Q: The target is the copper chaperone PCu(A)C from Gammaproteobacteria.

Target sequence: MKRILLSTILLLTSHLATAEVNVDGAYVRAVPPGQMNSAAFMQLTNNDNQNLSLISATSDAAKNVELHTHTQDNGVMRMRQIKEIKLPTEQQVILQPGGMHIMLIGLTRNLTTGENVNLSLTFSDGSEQPLQLPIKAVMPMTGHKMKHKHGAKAE

Starting minibinder sequence: QQNDDDDDFVWSFRRYGPFFAQLLADFLRILLDKNLDEGDERQIRLIIRQFSRRQLRRIIRTFTPRQRRILRRFLQ

A: All structures and outcomes here are model predictions, untested by experiment.

Q: Binder Tyr16, in helix 1, lies against the target's His68, Met79, Met103 and Ile105, and its backbone hydrogen-bonds to target Asn37. How does tyrosine 16 to asparagine affect the thermodynamic favourability of binding?

A: Predicted favourability drops sharply, and no reliable complex emerges. A short amide probably cannot cover this largely nonpolar patch.

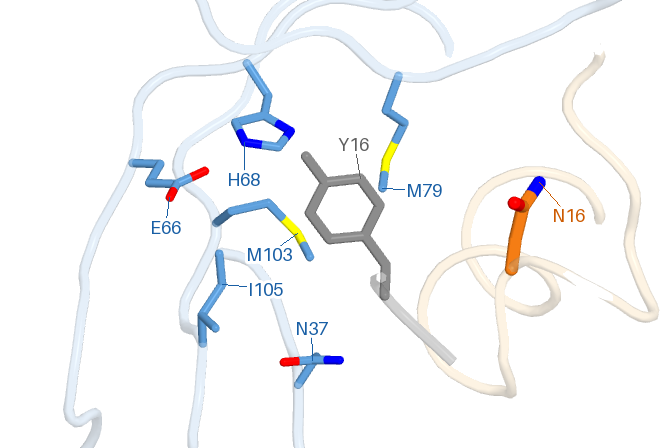
Tyrosine 16 to asparagine, overlaid on the parent complex near target His68, Met79 and Met103, with the old side chain gray, the new one orange and target residues blue. Only one of the repeated predictions is pictured each time, with dashes for its possible hydrogen bonds; some don't hold up in repeat predictions, and the text doesn't count them.

Q: Binder Phe19, in helix 2, touches the target's Arg29, Val31, Asn37, Ser38, Ala39 and Met103. Would phenylalanine 19 to histidine disrupt binding?

A: Yes, severely, by prediction; the binder has no dependable placement. Histidine keeps a ring but is probably too polar here.

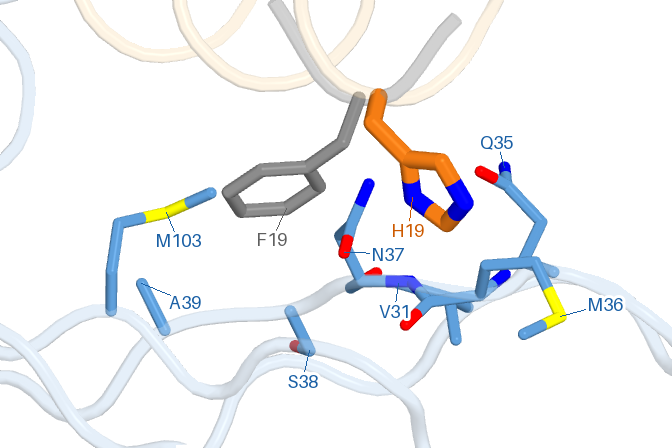
Phenylalanine 19 to histidine, overlaid on the parent complex near target Val31, Ala39 and Met103.

Q: At the same site, would you keep or drop the phenylalanine 19 to asparagine variant?

A: Drop it; predicted binding suffers greatly, and the arrangement is uncertain. Burying an amide costs hydrogen bonds to water, which this site may not replace.

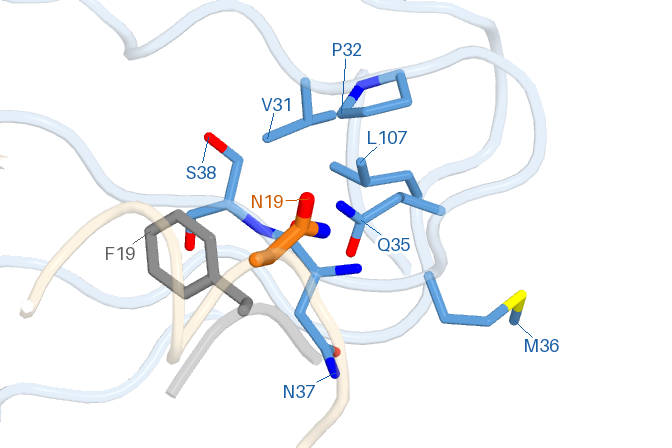
Phenylalanine 19 to asparagine, overlaid on the parent complex near target Val31, Asn37 and Ser38.

Q: Could phenylalanine 19 to aspartate weaken the interaction?

A: Yes, it is expected to weaken it greatly. The binder docks differently, with Asp19 forming a salt bridge to target Arg29 and touching target Pro97. The original site probably cannot bury a charge, and the new ion pair does not compensate.

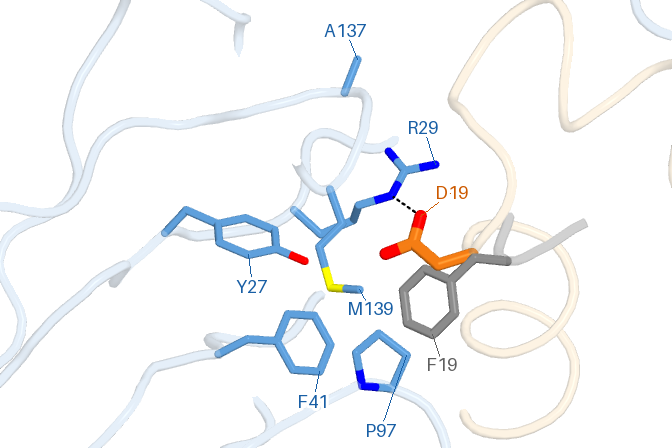
Phenylalanine 19 to aspartate near target Arg29 and Pro97, with the parent binder overlaid on the new arrangement.

Q: Binder Phe20, in helix 2, rests on the target's Arg78 and Met79. What does phenylalanine 20 to methionine do to the favourability of binding?

A: It goes down in the prediction. Met20 reaches only Met79, and binder Asp5, Leu23 and Ile47 lose contact with target Val76, Pro97 and Met77, respectively. A flexible chain may support this region less well than a flat ring.

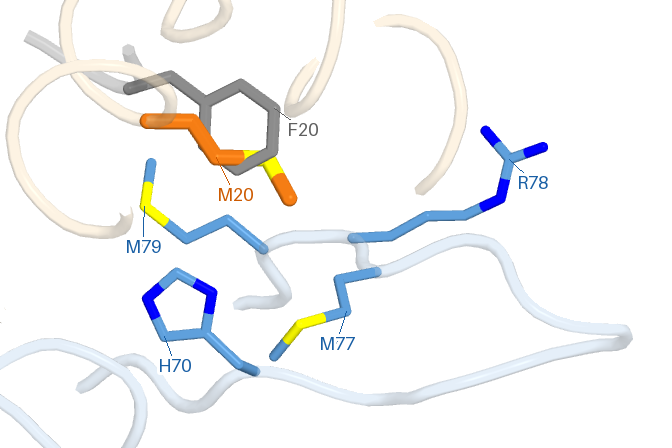
Phenylalanine 20 to methionine beside target Arg78 and Met79.

Q: Back at the binder position beside target Val31 and Met103, would phenylalanine 19 to threonine disrupt binding?

A: Yes, heavy disruption is predicted, with no well-defined complex. Threonine probably offers too little nonpolar surface and brings a hydroxyl that is costly to bury.

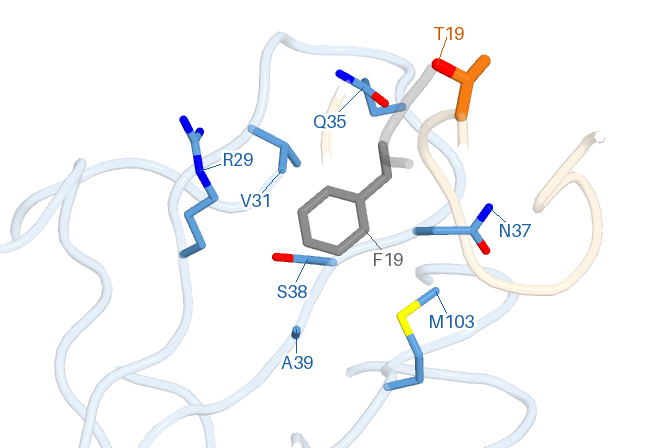
Phenylalanine 19 to threonine, overlaid on the parent complex near target Val31, Ser38 and Met103.

Q: Binder Asn35 sits in a loop without lasting target contact. Would you keep or drop asparagine 35 to leucine?

A: Drop it; modelled binding suffers badly, and the docking becomes unreliable. Contacts don't explain this, though asparagine may favour a loop shape that leucine adopts poorly.

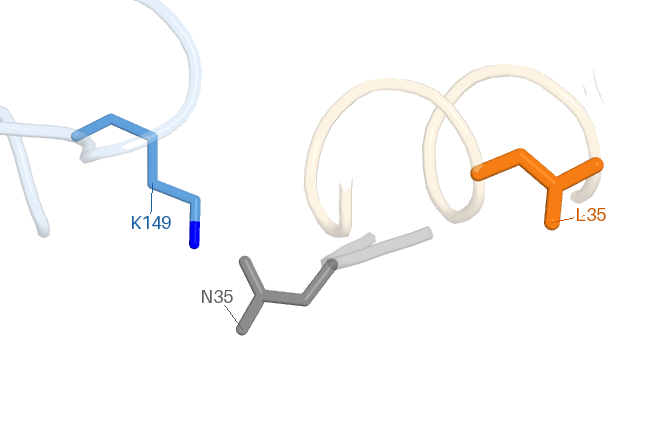
Asparagine 35 to leucine, overlaid on the parent complex with target Lys149.

Q: Binder Gln50, in helix 3, hydrogen-bonds to the backbone of target Gly75 and touches target Met77. Could glutamine 50 to methionine weaken the interaction?

A: Yes, the prediction is weaker binding. Met50 touches the target's Val76 and Met77, but the hydrogen bond is gone. That bond seems worth more than the added nonpolar contact.

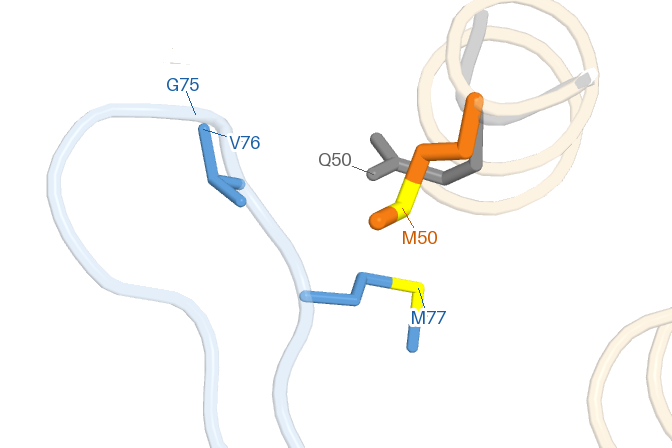
Glutamine 50 to methionine beside target Gly75, Val76 and Met77.

Q: Binder Lys34, in a loop, has no persistent target partner. How does lysine 34 to methionine affect favourability?

A: Computed favourability falls steeply. Met34 meets target His144, and the binder shifts. Binder Tyr16 loses its backbone hydrogen bond to target Asn37, while binder Asp5 and Leu23 part from target Val76 and Pro97. The new peripheral contact may draw the binder out of register.

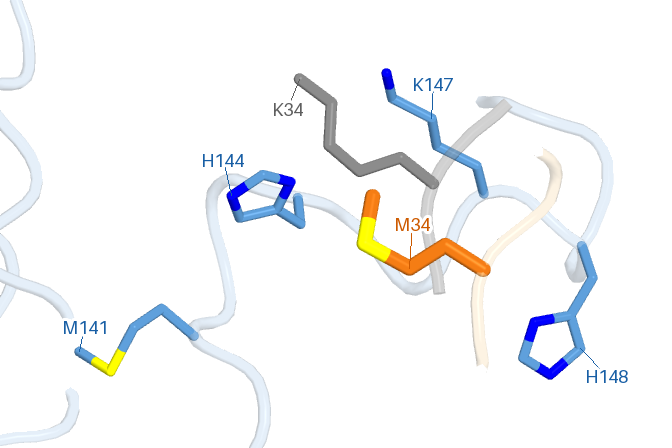
Lysine 34 to methionine near target Met141 and His144.

Q: Would phenylalanine 19 to serine, at the binder position facing target Ala39 and Met103, disrupt binding?

A: Yes, the expected loss is large, and no trustworthy complex forms. Small, polar serine probably leaves the nonpolar surface uncovered.

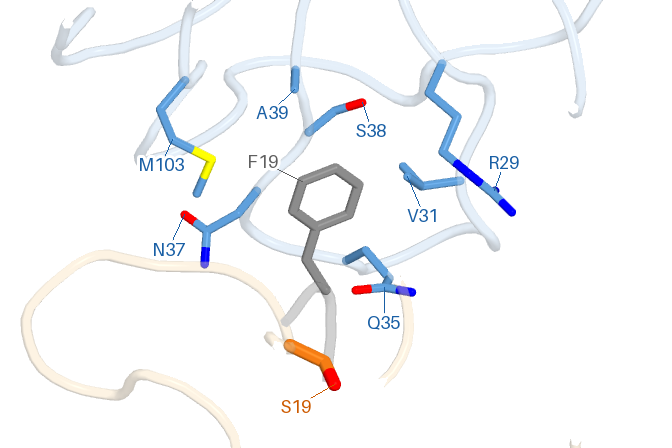
Phenylalanine 19 to serine, overlaid on the parent complex near target Val31, Ala39 and Met103.

Q: Binder Arg69, in helix 5, makes no regular target contact. Keep or drop arginine 69 to histidine?

A: Either way; predicted binding hardly shifts, so the parent sequence stays. His69 also finds no steady partner. Binder Asp5 leaves target Val76, apparently at little cost.

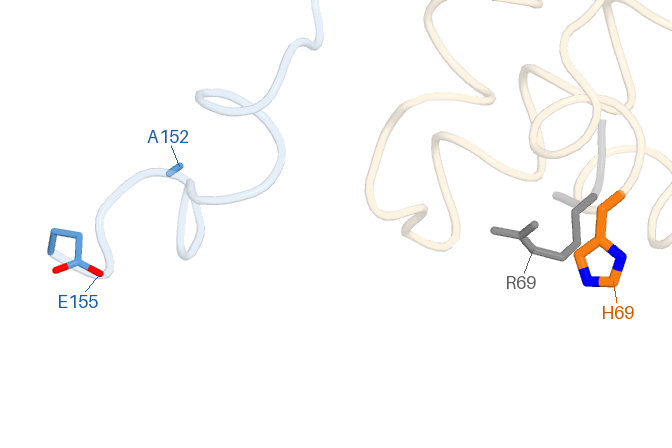
Arginine 69 to histidine, shown with target Ala152 and Glu155.

Q: Could phenylalanine 20 to tyrosine, where the binder meets target Arg78 and Met79, weaken the interaction?

A: Yes, greatly, according to the model, which cannot place the binder with confidence. The added hydroxyl may lack room or a partner. Together with the methionine variant, this suggests a snug site suited to an unsubstituted ring.

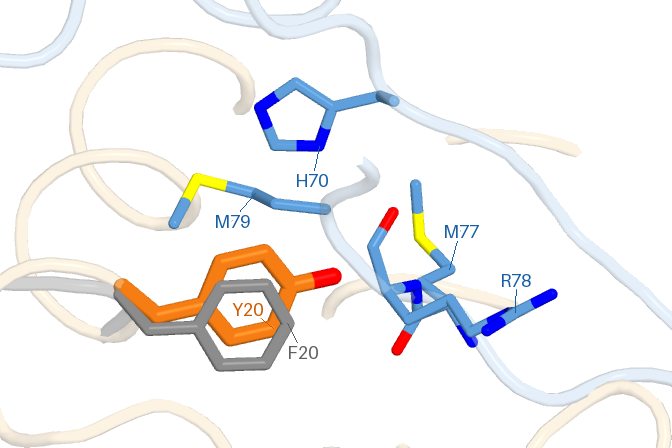
Phenylalanine 20 to tyrosine, overlaid on the parent complex near target His70, Arg78 and Met79.

Q: Returning to the binder ring against target His68, Met79, Met103 and Ile105, how does tyrosine 16 to aspartate affect favourability?

A: It is predicted to plunge, leaving no credible complex. As with asparagine, the ring's broad contact is presumably lost, and a negative charge near target Glu66 may add repulsion.

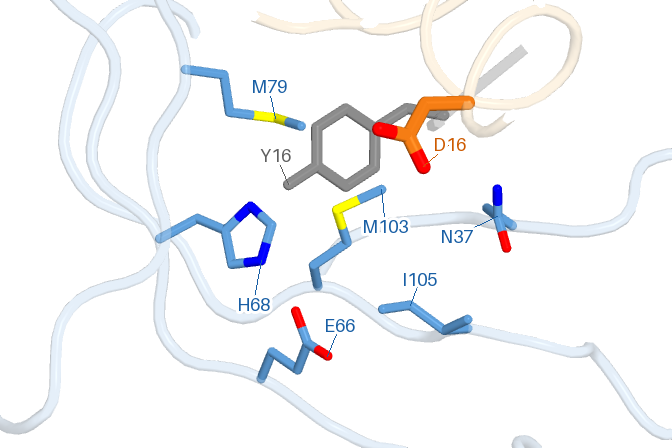
Tyrosine 16 to aspartate near target Glu66, His68, Met79 and Met103.

Q: Binder Asp8, in helix 1, leans on target Arg78. Would aspartate 8 to serine disrupt binding?

A: No, modelled binding looks undisturbed, and the parent sequence is retained. Ser8 only grazes the target's Val76, Met77 and Arg78. The salt bridge from binder Arg15 to target Glu66 disappears, as does binder Asp5's contact with target Val76, so neither seems essential.

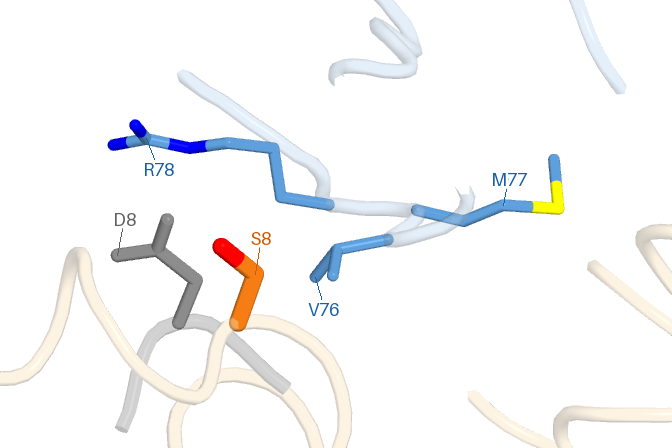
Aspartate 8 to serine near target Val76, Met77 and Arg78.

Q: Binder Leu23, in helix 2, nestles among the target's Phe41, His70, Pro97 and His101. Keep or drop leucine 23 to threonine?

A: Drop it; predicted binding suffers severely, with no settled arrangement. Threonine is shorter, more polar and less suited to helices, so it probably fills this ring-lined hollow poorly.

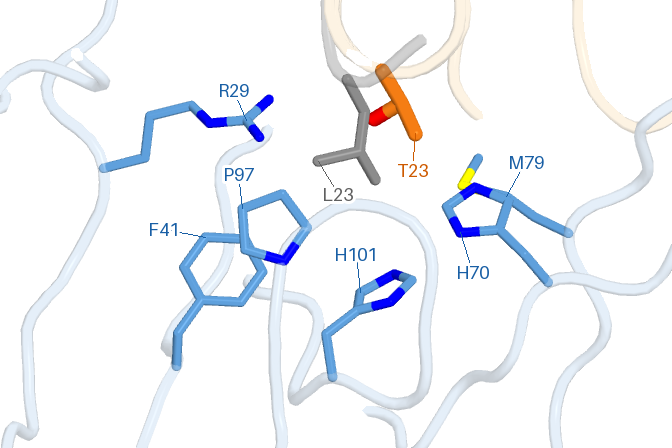
Leucine 23 to threonine near target Phe41, His70, Pro97 and His101.

Q: Binder Phe27, in helix 2, covers the target's Met77, Pro97 and Gly98. Could phenylalanine 27 to tyrosine weaken the interaction?

A: Unlikely; it is predicted to strengthen it, and this variant becomes the parent sequence. Tyr27 keeps all three partners, while binder Asp5 loses target Val76. The contacts don't explain the gain, although the hydroxyl may be comfortable here if water can reach it.

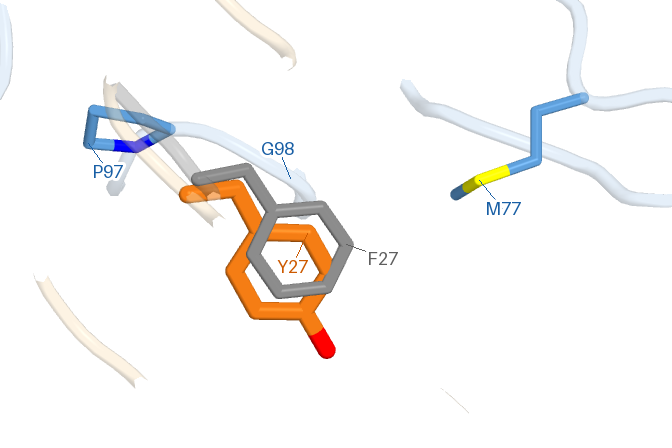
Phenylalanine 27 to tyrosine beside target Met77, Pro97 and Gly98.

Q: In this new parent sequence, how does phenylalanine 19 to isoleucine affect favourability, given the ring's contacts with target Arg29, Val31, Asn37, Ser38, Ala39 and Met103?

A: Predicted favourability goes up, and the parent sequence now carries both Ile19 and Tyr27. Ile19 touches only Asn37, Ser38 and Met103, but binder Pro18 now reaches target Gln35, and binder Leu23 reaches target Ala39. A more compact hydrophobic group may let its neighbours settle closer. Given the polar variants, nonpolar character seems to matter more than a ring.

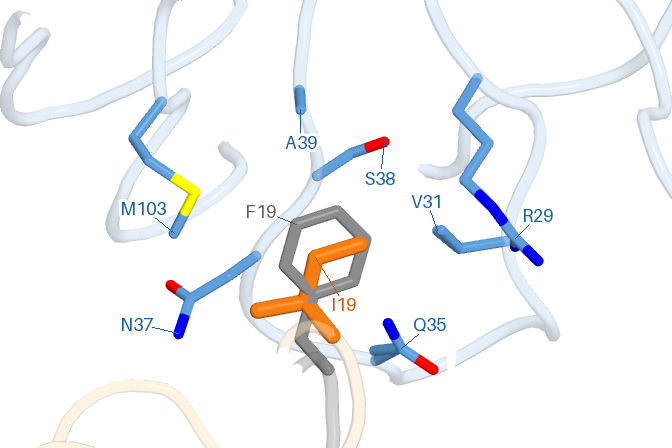
Phenylalanine 19 to isoleucine beside target Asn37, Ser38 and Met103.

Q: Binder Asp26, in helix 2, forms a salt bridge with target Arg29 and touches target Pro97 and Val138. Would aspartate 26 to phenylalanine disrupt binding?

A: Yes, predicted binding is badly disrupted, and no convincing complex remains. Phenylalanine cannot supply the arginine's countercharge, and its bulk may crowd the site.

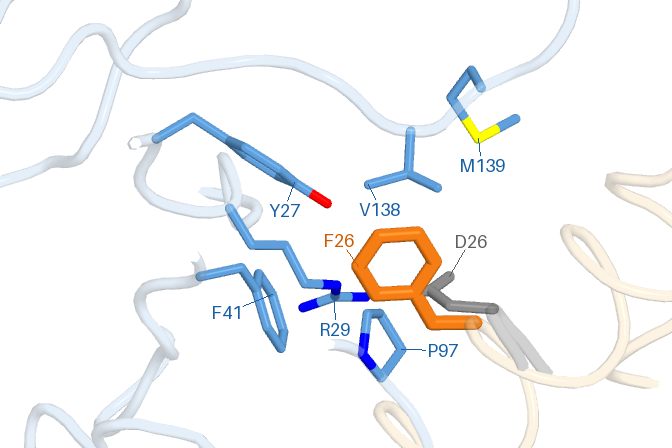
Aspartate 26 to phenylalanine near target Arg29, Pro97 and Val138.

Q: Which design is best overall?

A: The one combining phenylalanine 27 to tyrosine with phenylalanine 19 to isoleucine. It is predicted to bind far better than the starting design, with a confidently modelled interface.

Final sequence: QQNDDDDDFVWSFRRYGPIFAQLLADYLRILLDKNLDEGDERQIRLIIRQFSRRQLRRIIRTFTPRQRRILRRFLQ

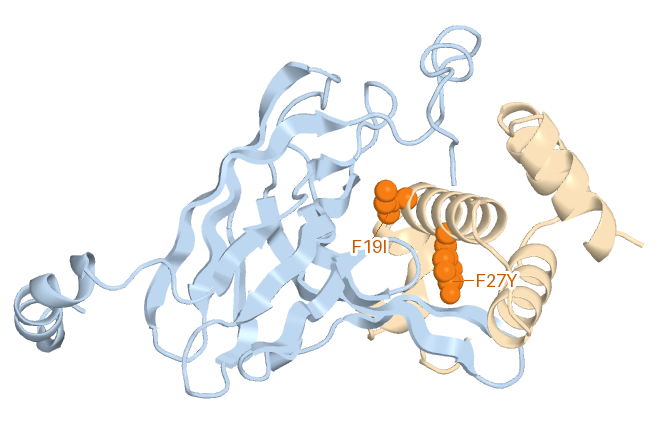
The final complex, with the target pale blue, the binder pale orange and the substituted Ile19 and Tyr27 side chains as orange spheres.

Q: What does this target want from a binder?

A: The predictions favour a hydrophobic core contributed by binder helices 1 and 2. Tyr16 supplies a large ring over target His68, Met79, Met103 and Ile105. Position 19, beside target Met103, suits a nonpolar side chain, with isoleucine ahead of phenylalanine. Position 20 prefers phenylalanine to methionine or tyrosine against target Arg78 and Met79. Leu23 provides aliphatic bulk by target Phe41 and His101, and position 27 favours tyrosine over target Met77, Pro97 and Gly98.

Around that core, the predictions favour keeping binder Asp26 paired with target Arg29, and binder Gln50 hydrogen-bonded to the backbone of target Gly75. Binder positions 8 and 69 tolerate the substitutions tried. The changes to avoid are small polar or charged residues at 16, 19 and 23, and hydrophobic replacements for the polar residues at 26 and 50 or for the loop residues Lys34 and Asn35.